# Tuning a nanobody against an XRE family transcriptional regulator

The target, an XRE family transcriptional regulator from Bacillaceae (possibly a single domain of it): MVLKRRIPLRPNETFGELLARLRRIKRLSSDELAFLCGKSRKHISALENDKAVPTYDLTCTLAEKLEVKPSLLFNKLGEMADQALEARKPFRKDND

The starting nanobody, numbered sequentially along the chain: QVQLQESGGGLVQPGGSLRLSCIASGRTFIINNMGWFRQVPGKERTFVSGINWDSGELYYVNSVKGRFTISRDRAKNTVYLQMNSLKPEDTAVYYCAAILPRSGDTYWGQGTQVTVSS

Predicted complex (target, then binder):
Amino acid sequence: MVLKRRIPLRPNETFGELLARLRRIKRLSSDELAFLCGKSRKHISALENDKAVPTYDLTCTLAEKLEVKPSLLFNKLGEMADQALEARKPFRKDND
Amino acid sequence: QVQLQESGGGLVQPGGSLRLSCIASGRTFIINNMGWFRQVPGKERTFVSGINWDSGELYYVNSVKGRFTISRDRAKNTVYLQMNSLKPEDTAVYYCAAILPRSGDTYWGQGTQVTVSS
């Protein structure tokens, strides 16, 4: 088992930005991450640019290859989902 | 479950060429990607090149683009790495790898030595 340093969270970081940062911390090129995950270069790019959402299985594979807890990635995806639903309801702000 | 056997390494002069081969056997239908890593003693294995088994999509580390070409022969369960314009920094043990994306398993061959020296 290889224990990595704690990965600090950054405020307002999207899933794609987090994914790209984790990849660079591991010194992986986009091509290597795509290869390790069995995915296209275009698919990894889409994830890092927030134009796609990974499946459950891909999220677990990403966490494994990036040597982070899967919960780090799943929690960020959950935050994105919460924000997406909020943006679809323009009148849900704190009005009295 | 999958066995990988590399061949084709050797000693060449700078500017020379080698062709590596990797034959997969066993439960090869579970392989998603195949490719090559290399290792210099005392350092971690590093990615060189890979290919998606079904689609043929190619992957290269920047330092080998234009010099190395990966290809596959699906009928022979074999991947090839044509290495041209070899440089001393390409000296390493080259390992074949097979990736199972769902399980996360990586299968490795025993490695083949490539030495680029005058």

All structures and effects on binding described here are computed, not measured.

## Around the target's F35

The first variant makes the change I99V in the binder's CDR3, where I99 rests against the target's helical residues F35 and L36. The calculation is indifferent, and the parent sequence stays. Valine reaches both residues too, so isoleucine's extra carbon seems dispensable.

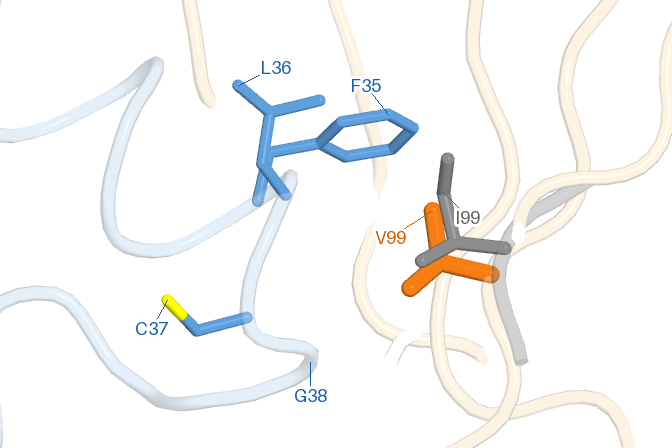
I99V beside target F35 and L36, with the old side chain gray, the new one orange and target residues blue. These views use one predicted model apiece and draw its polar contacts as dashes; the text follows the consensus of the predictions, so the two can differ.

Next, G35V in CDR1 is paired with Y59Q in CDR2. The binder's G35 grazes the target's F35, while Y59 lies against target D31, A34 and F35 and hydrogen-bonds to the backbone of K39. The pair is computed to be strongly unfavorable. No reliable binding mode emerges. Valine may crowd F35 and glutamine gives up a broad aromatic surface, but their effects cannot be separated.

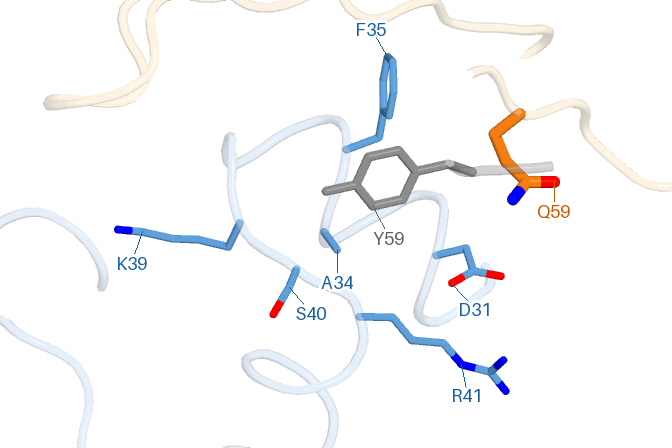
Y59Q with target D31, A34, F35 and K39.

N33S in CDR1 comes together with I99V. N33 touches the target's F35 and hydrogen-bonds to its backbone, and I99 meets F35 and L36. The calculation favors this variant, which becomes the parent sequence. Both new residues preserve those contacts. Elsewhere, binder E57 now leans on target R41, while binder N32 loses its hydrogen bond to target G38 and binder R102 its salt bridge to target D57. Since I99V alone is neutral, the smaller serine probably drives the gain.

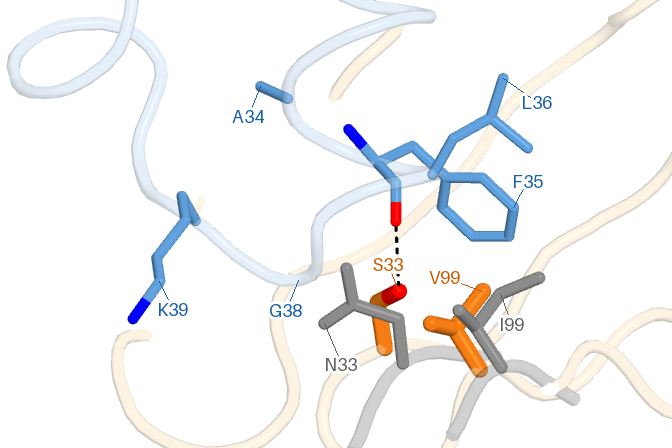
N33S and I99V near target F35, L36 and G38.

S33G then removes the side chain at that position, where serine contacts target F35 and bonds to its backbone. This is computed to be favorable, and glycine is carried forward. G33 only brushes F35, so the contacts do not explain the improvement. Perhaps extra room or backbone freedom lets the nanobody settle more comfortably.

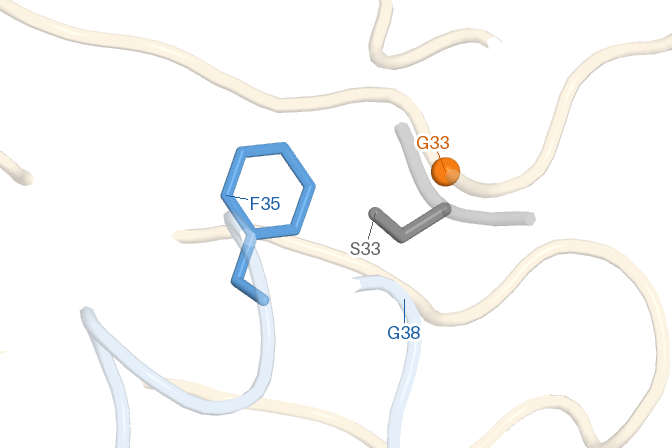
S33G next to target F35 and G38.

## The CDR2 and CDR3 sides

E57D shortens an acidic side chain in CDR2. The binder's E57 lies along target loop residue S40 and the neighboring R41, forming both a salt bridge with the arginine and a hydrogen bond to its backbone. The change is disfavored by the calculation. Aspartate retains only a faint contact with S40: it has the same charge but apparently too little reach.

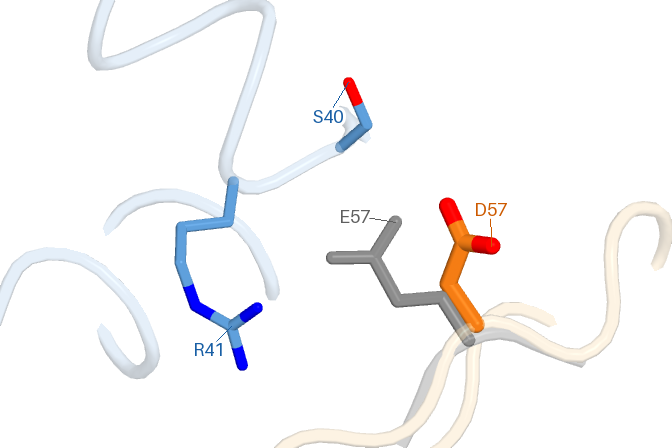
E57D with target S40 and R41.

Another variant combines G50R in CDR2 with D105E in CDR3. G50 skims the target's F35, and D105 has no stable partner. The result is computed to be highly unfavorable. The model cannot place the nanobody with confidence. A bulky, charged arginine beside F35 is the likelier cause, though neither change is tested alone.

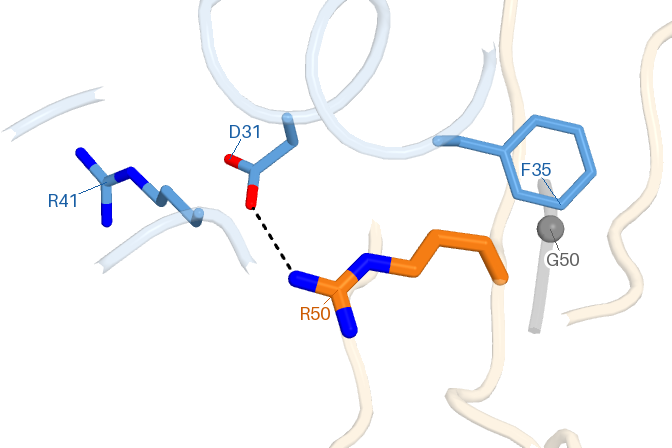
G50R near target D31, F35 and R41.

D105S takes the charge off that same unpartnered CDR3 aspartate. It is computed to be neutral, so D105 remains. Serine finds no lasting contact either, suggesting that the position contributes little in this parent sequence.

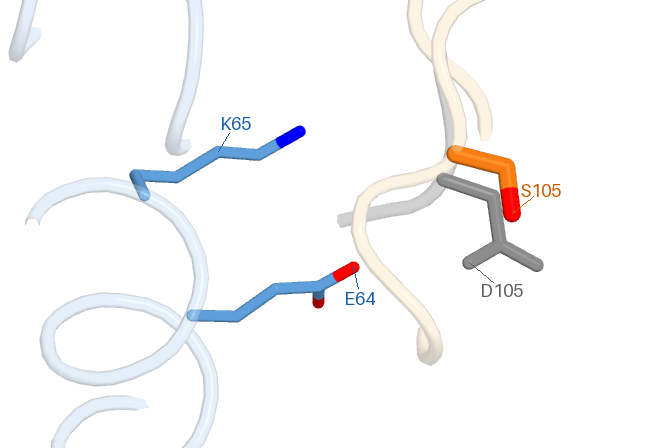
D105S near target E64 and K65.

## Framing F35, and the CDR3 loop

G35R puts arginine in place of the CDR1 glycine that lightly touches target F35. The calculation strongly disfavors it. No convincing complex forms, and this time a single change is responsible. The glycine probably leaves space that the target's aromatic ring needs.

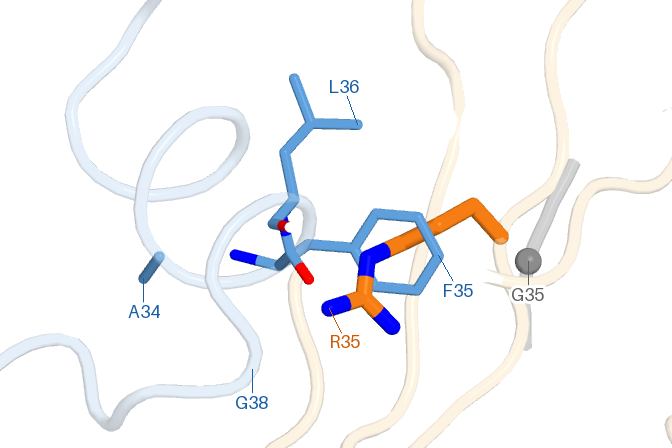
G35R, overlaid on the parent sequence's pose, with target A34, F35 and L36.

In CDR3, S103V and G104T arrive together. S103 grazes target T61 and E64, and the backbone of G104 hydrogen-bonds to target K65. The calculation shows no real preference, and neither change is kept. V103 has no persistent contact, while T104 retains the K65 bond, as is plausible for an interaction that uses the binder's main chain.

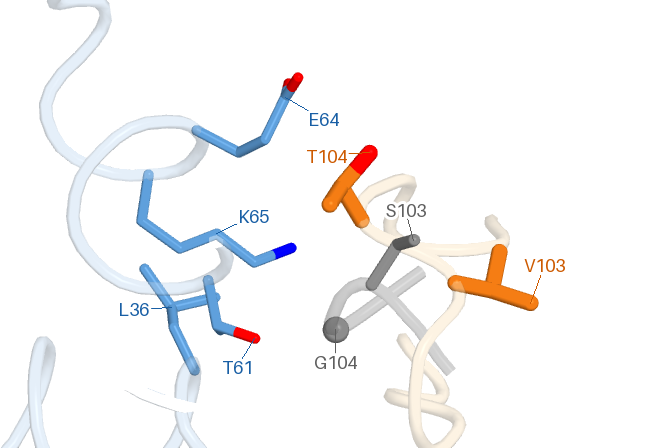
S103V and G104T with target T61, E64 and K65.

I51V in CDR2 and A97D at the base of CDR3 alter two residues that sit just within reach of target F35. Together they are computed to be very unfavorable. The model finds no dependable pose. Burying a carboxylate beside a phenyl ring would be costly, which makes A97D the main suspect, but I51V may contribute.

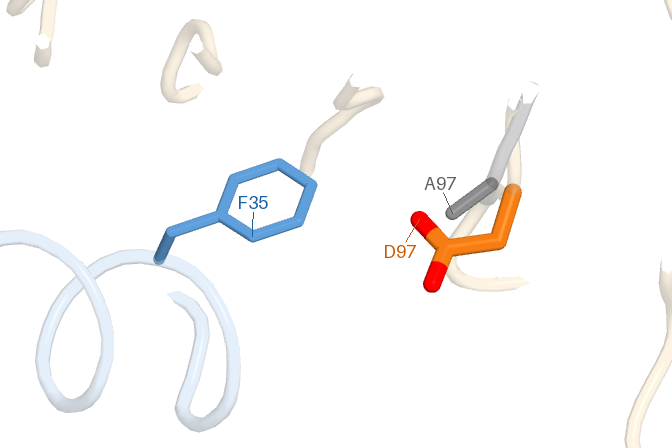
A97D, overlaid on the parent sequence's pose, beside target F35.

Back in CDR1, I30S is paired with G33N, which restores the starting asparagine. I30 has no regular contact with the target, and G33 only brushes F35. The variant is heavily disfavored by the calculation. N33 regains its backbone hydrogen bond to target F35 and touches F35 and G38, and binder N32 also engages G38. Binder Y59, however, loses target A34, and S30 remains unpartnered. The result fits a preference for a small residue at 33, although I30S could share the blame. More contacts need not mean a better design.

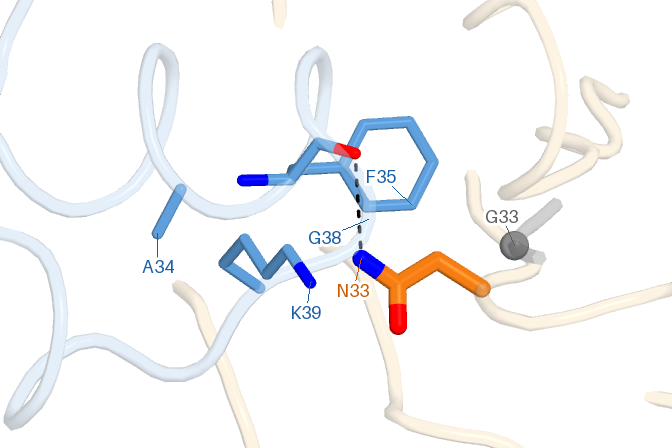
G33N with target A34, F35 and G38.

V99D brings an acid to the CDR3 position that sits against target F35 and L36. This change is computed to be sharply unfavorable. The nanobody no longer has a credible pose. Isoleucine and valine both work here, so this greasy patch probably needs a nonpolar partner and cannot repay the cost of stripping water from a charge.

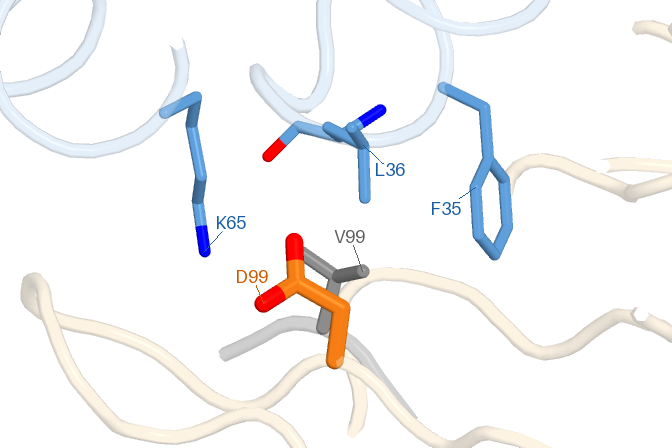
V99D near target F35, L36 and K65.

P101R and G104T change two more CDR3 residues. P101 has no consistent contact in the parent sequence, and G104 makes its backbone bond to target K65. The combination is favored by the calculation and becomes the new parent sequence. T104 keeps that bond and now nestles against C60, T61 and E64 on a target helix. R101 finds no stable partner, and binder V99 loses target F35. Threonine's added packing is a tempting explanation, but G104T brought no gain alongside S103V. Replacing the proline may let the loop position it differently, so the credit goes to the pair.

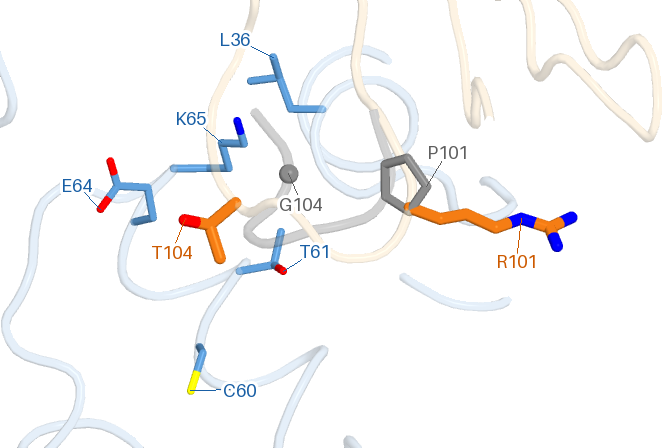
G104T and P101R with target C60, T61, E64 and K65.

## CDR2 and the target's S40 and R41

E57D is tried on this new background, where glutamate still contacts target S40 and holds R41 through a salt bridge and a backbone hydrogen bond. It is computed to be unfavorable. The binder's D57 merely skims S40. Binder Y59 picks up R41, and T104 trades packing on target E64 for a hydrogen bond, but these shifts apparently cannot replace the glutamate's grip.

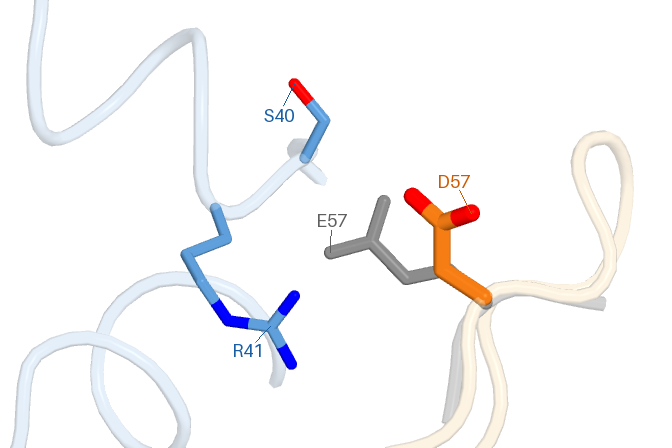
E57D beside target S40 and R41.

The next variant couples E57D with S103V, changing that same partner of target S40 and R41 along with a CDR3 serine that now has no steady contact. The calculation disfavors the pair. Aspartate only grazes S40 and R41, and V103 stays unengaged. Y59 and T104 shift as before, and binder V99 recovers target F35. Given the results for E57D alone, the missing bonds to R41 are the likely cause.

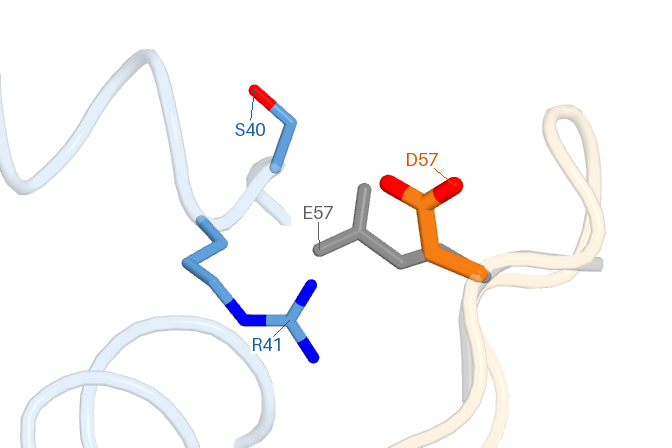
E57D with target S40 and R41.

D54E lengthens a different CDR2 acid, one with no lasting target contact. The computed effect is neutral, and the parent sequence is retained. Glutamate also finds no partner, which probably explains why length matters less here than at 57.

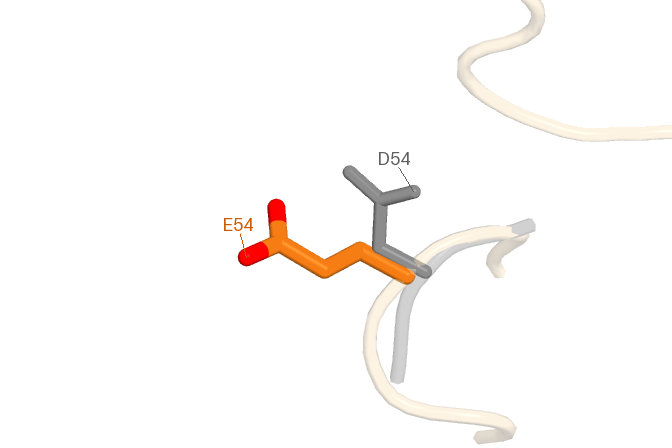
D54E, with no target residue near enough to draw.

G35D in CDR1 is combined with L58W in CDR2. The binder's G35 lightly touches target F35, and L58 hydrogen-bonds through its backbone to target R41. The variant is computed to be strongly unfavorable. No trustworthy pose results. Tryptophan's role is not isolated, but every variant that adds a side chain at binder position 35 fares badly, consistent with a lack of room there.

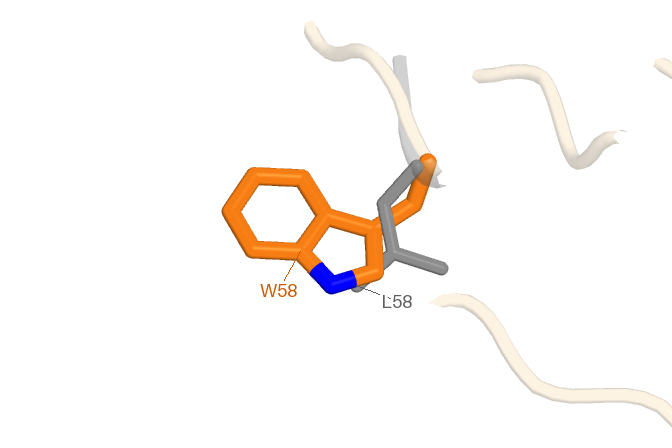
L58W, overlaid on the parent sequence's pose, with no target residue near enough to draw.

## What the target wants

The best design carries N33G, I99V, P101R and G104T. It is strongly favored over the start by the calculation, and its modelled interface is moderately confident.

Its sequence: QVQLQESGGGLVQPGGSLRLSCIASGRTFIINGMGWFRQVPGKERTFVSGINWDSGELYYVNSVKGRFTISRDRAKNTVYLQMNSLKPEDTAVYYCAAVLRRSTDTYWGQGTQVTVSS

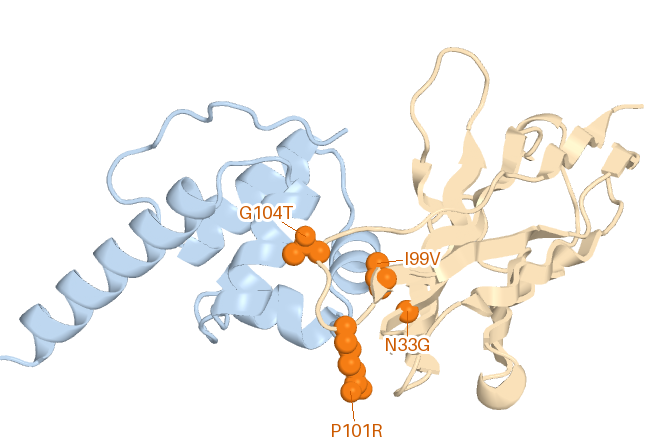
The final complex, with the target pale blue, the binder pale orange and side chains that differ from the start as orange spheres.

The predictions favor a roomy, nonpolar seat for the target's F35. The binder's framework residues F37 and F47 line it, together with Y59, which also covers target D31 and A34 and bonds to the K39 backbone. Glycine is preferred at binder positions 33 and 35, and a branched hydrophobic residue at 99 suits target L36.

On one flank, the calculation favors glutamate at 57, long enough to reach target R41, backed by the main-chain bond from L58. On the other, it favors T104 in the company of R101, with the threonine against target C60, T61 and E64. The T104 backbone and binder T106 both hydrogen-bond to target K65. Binder D105 ends up near the like-charged target E64, a possible weak spot left untested in this final background.

The predictions argue against shortening E57 and against bulk or charge around the target's F35. That evidence is direct for binder positions 35 and 99, and comes only from paired changes for 50 and 97.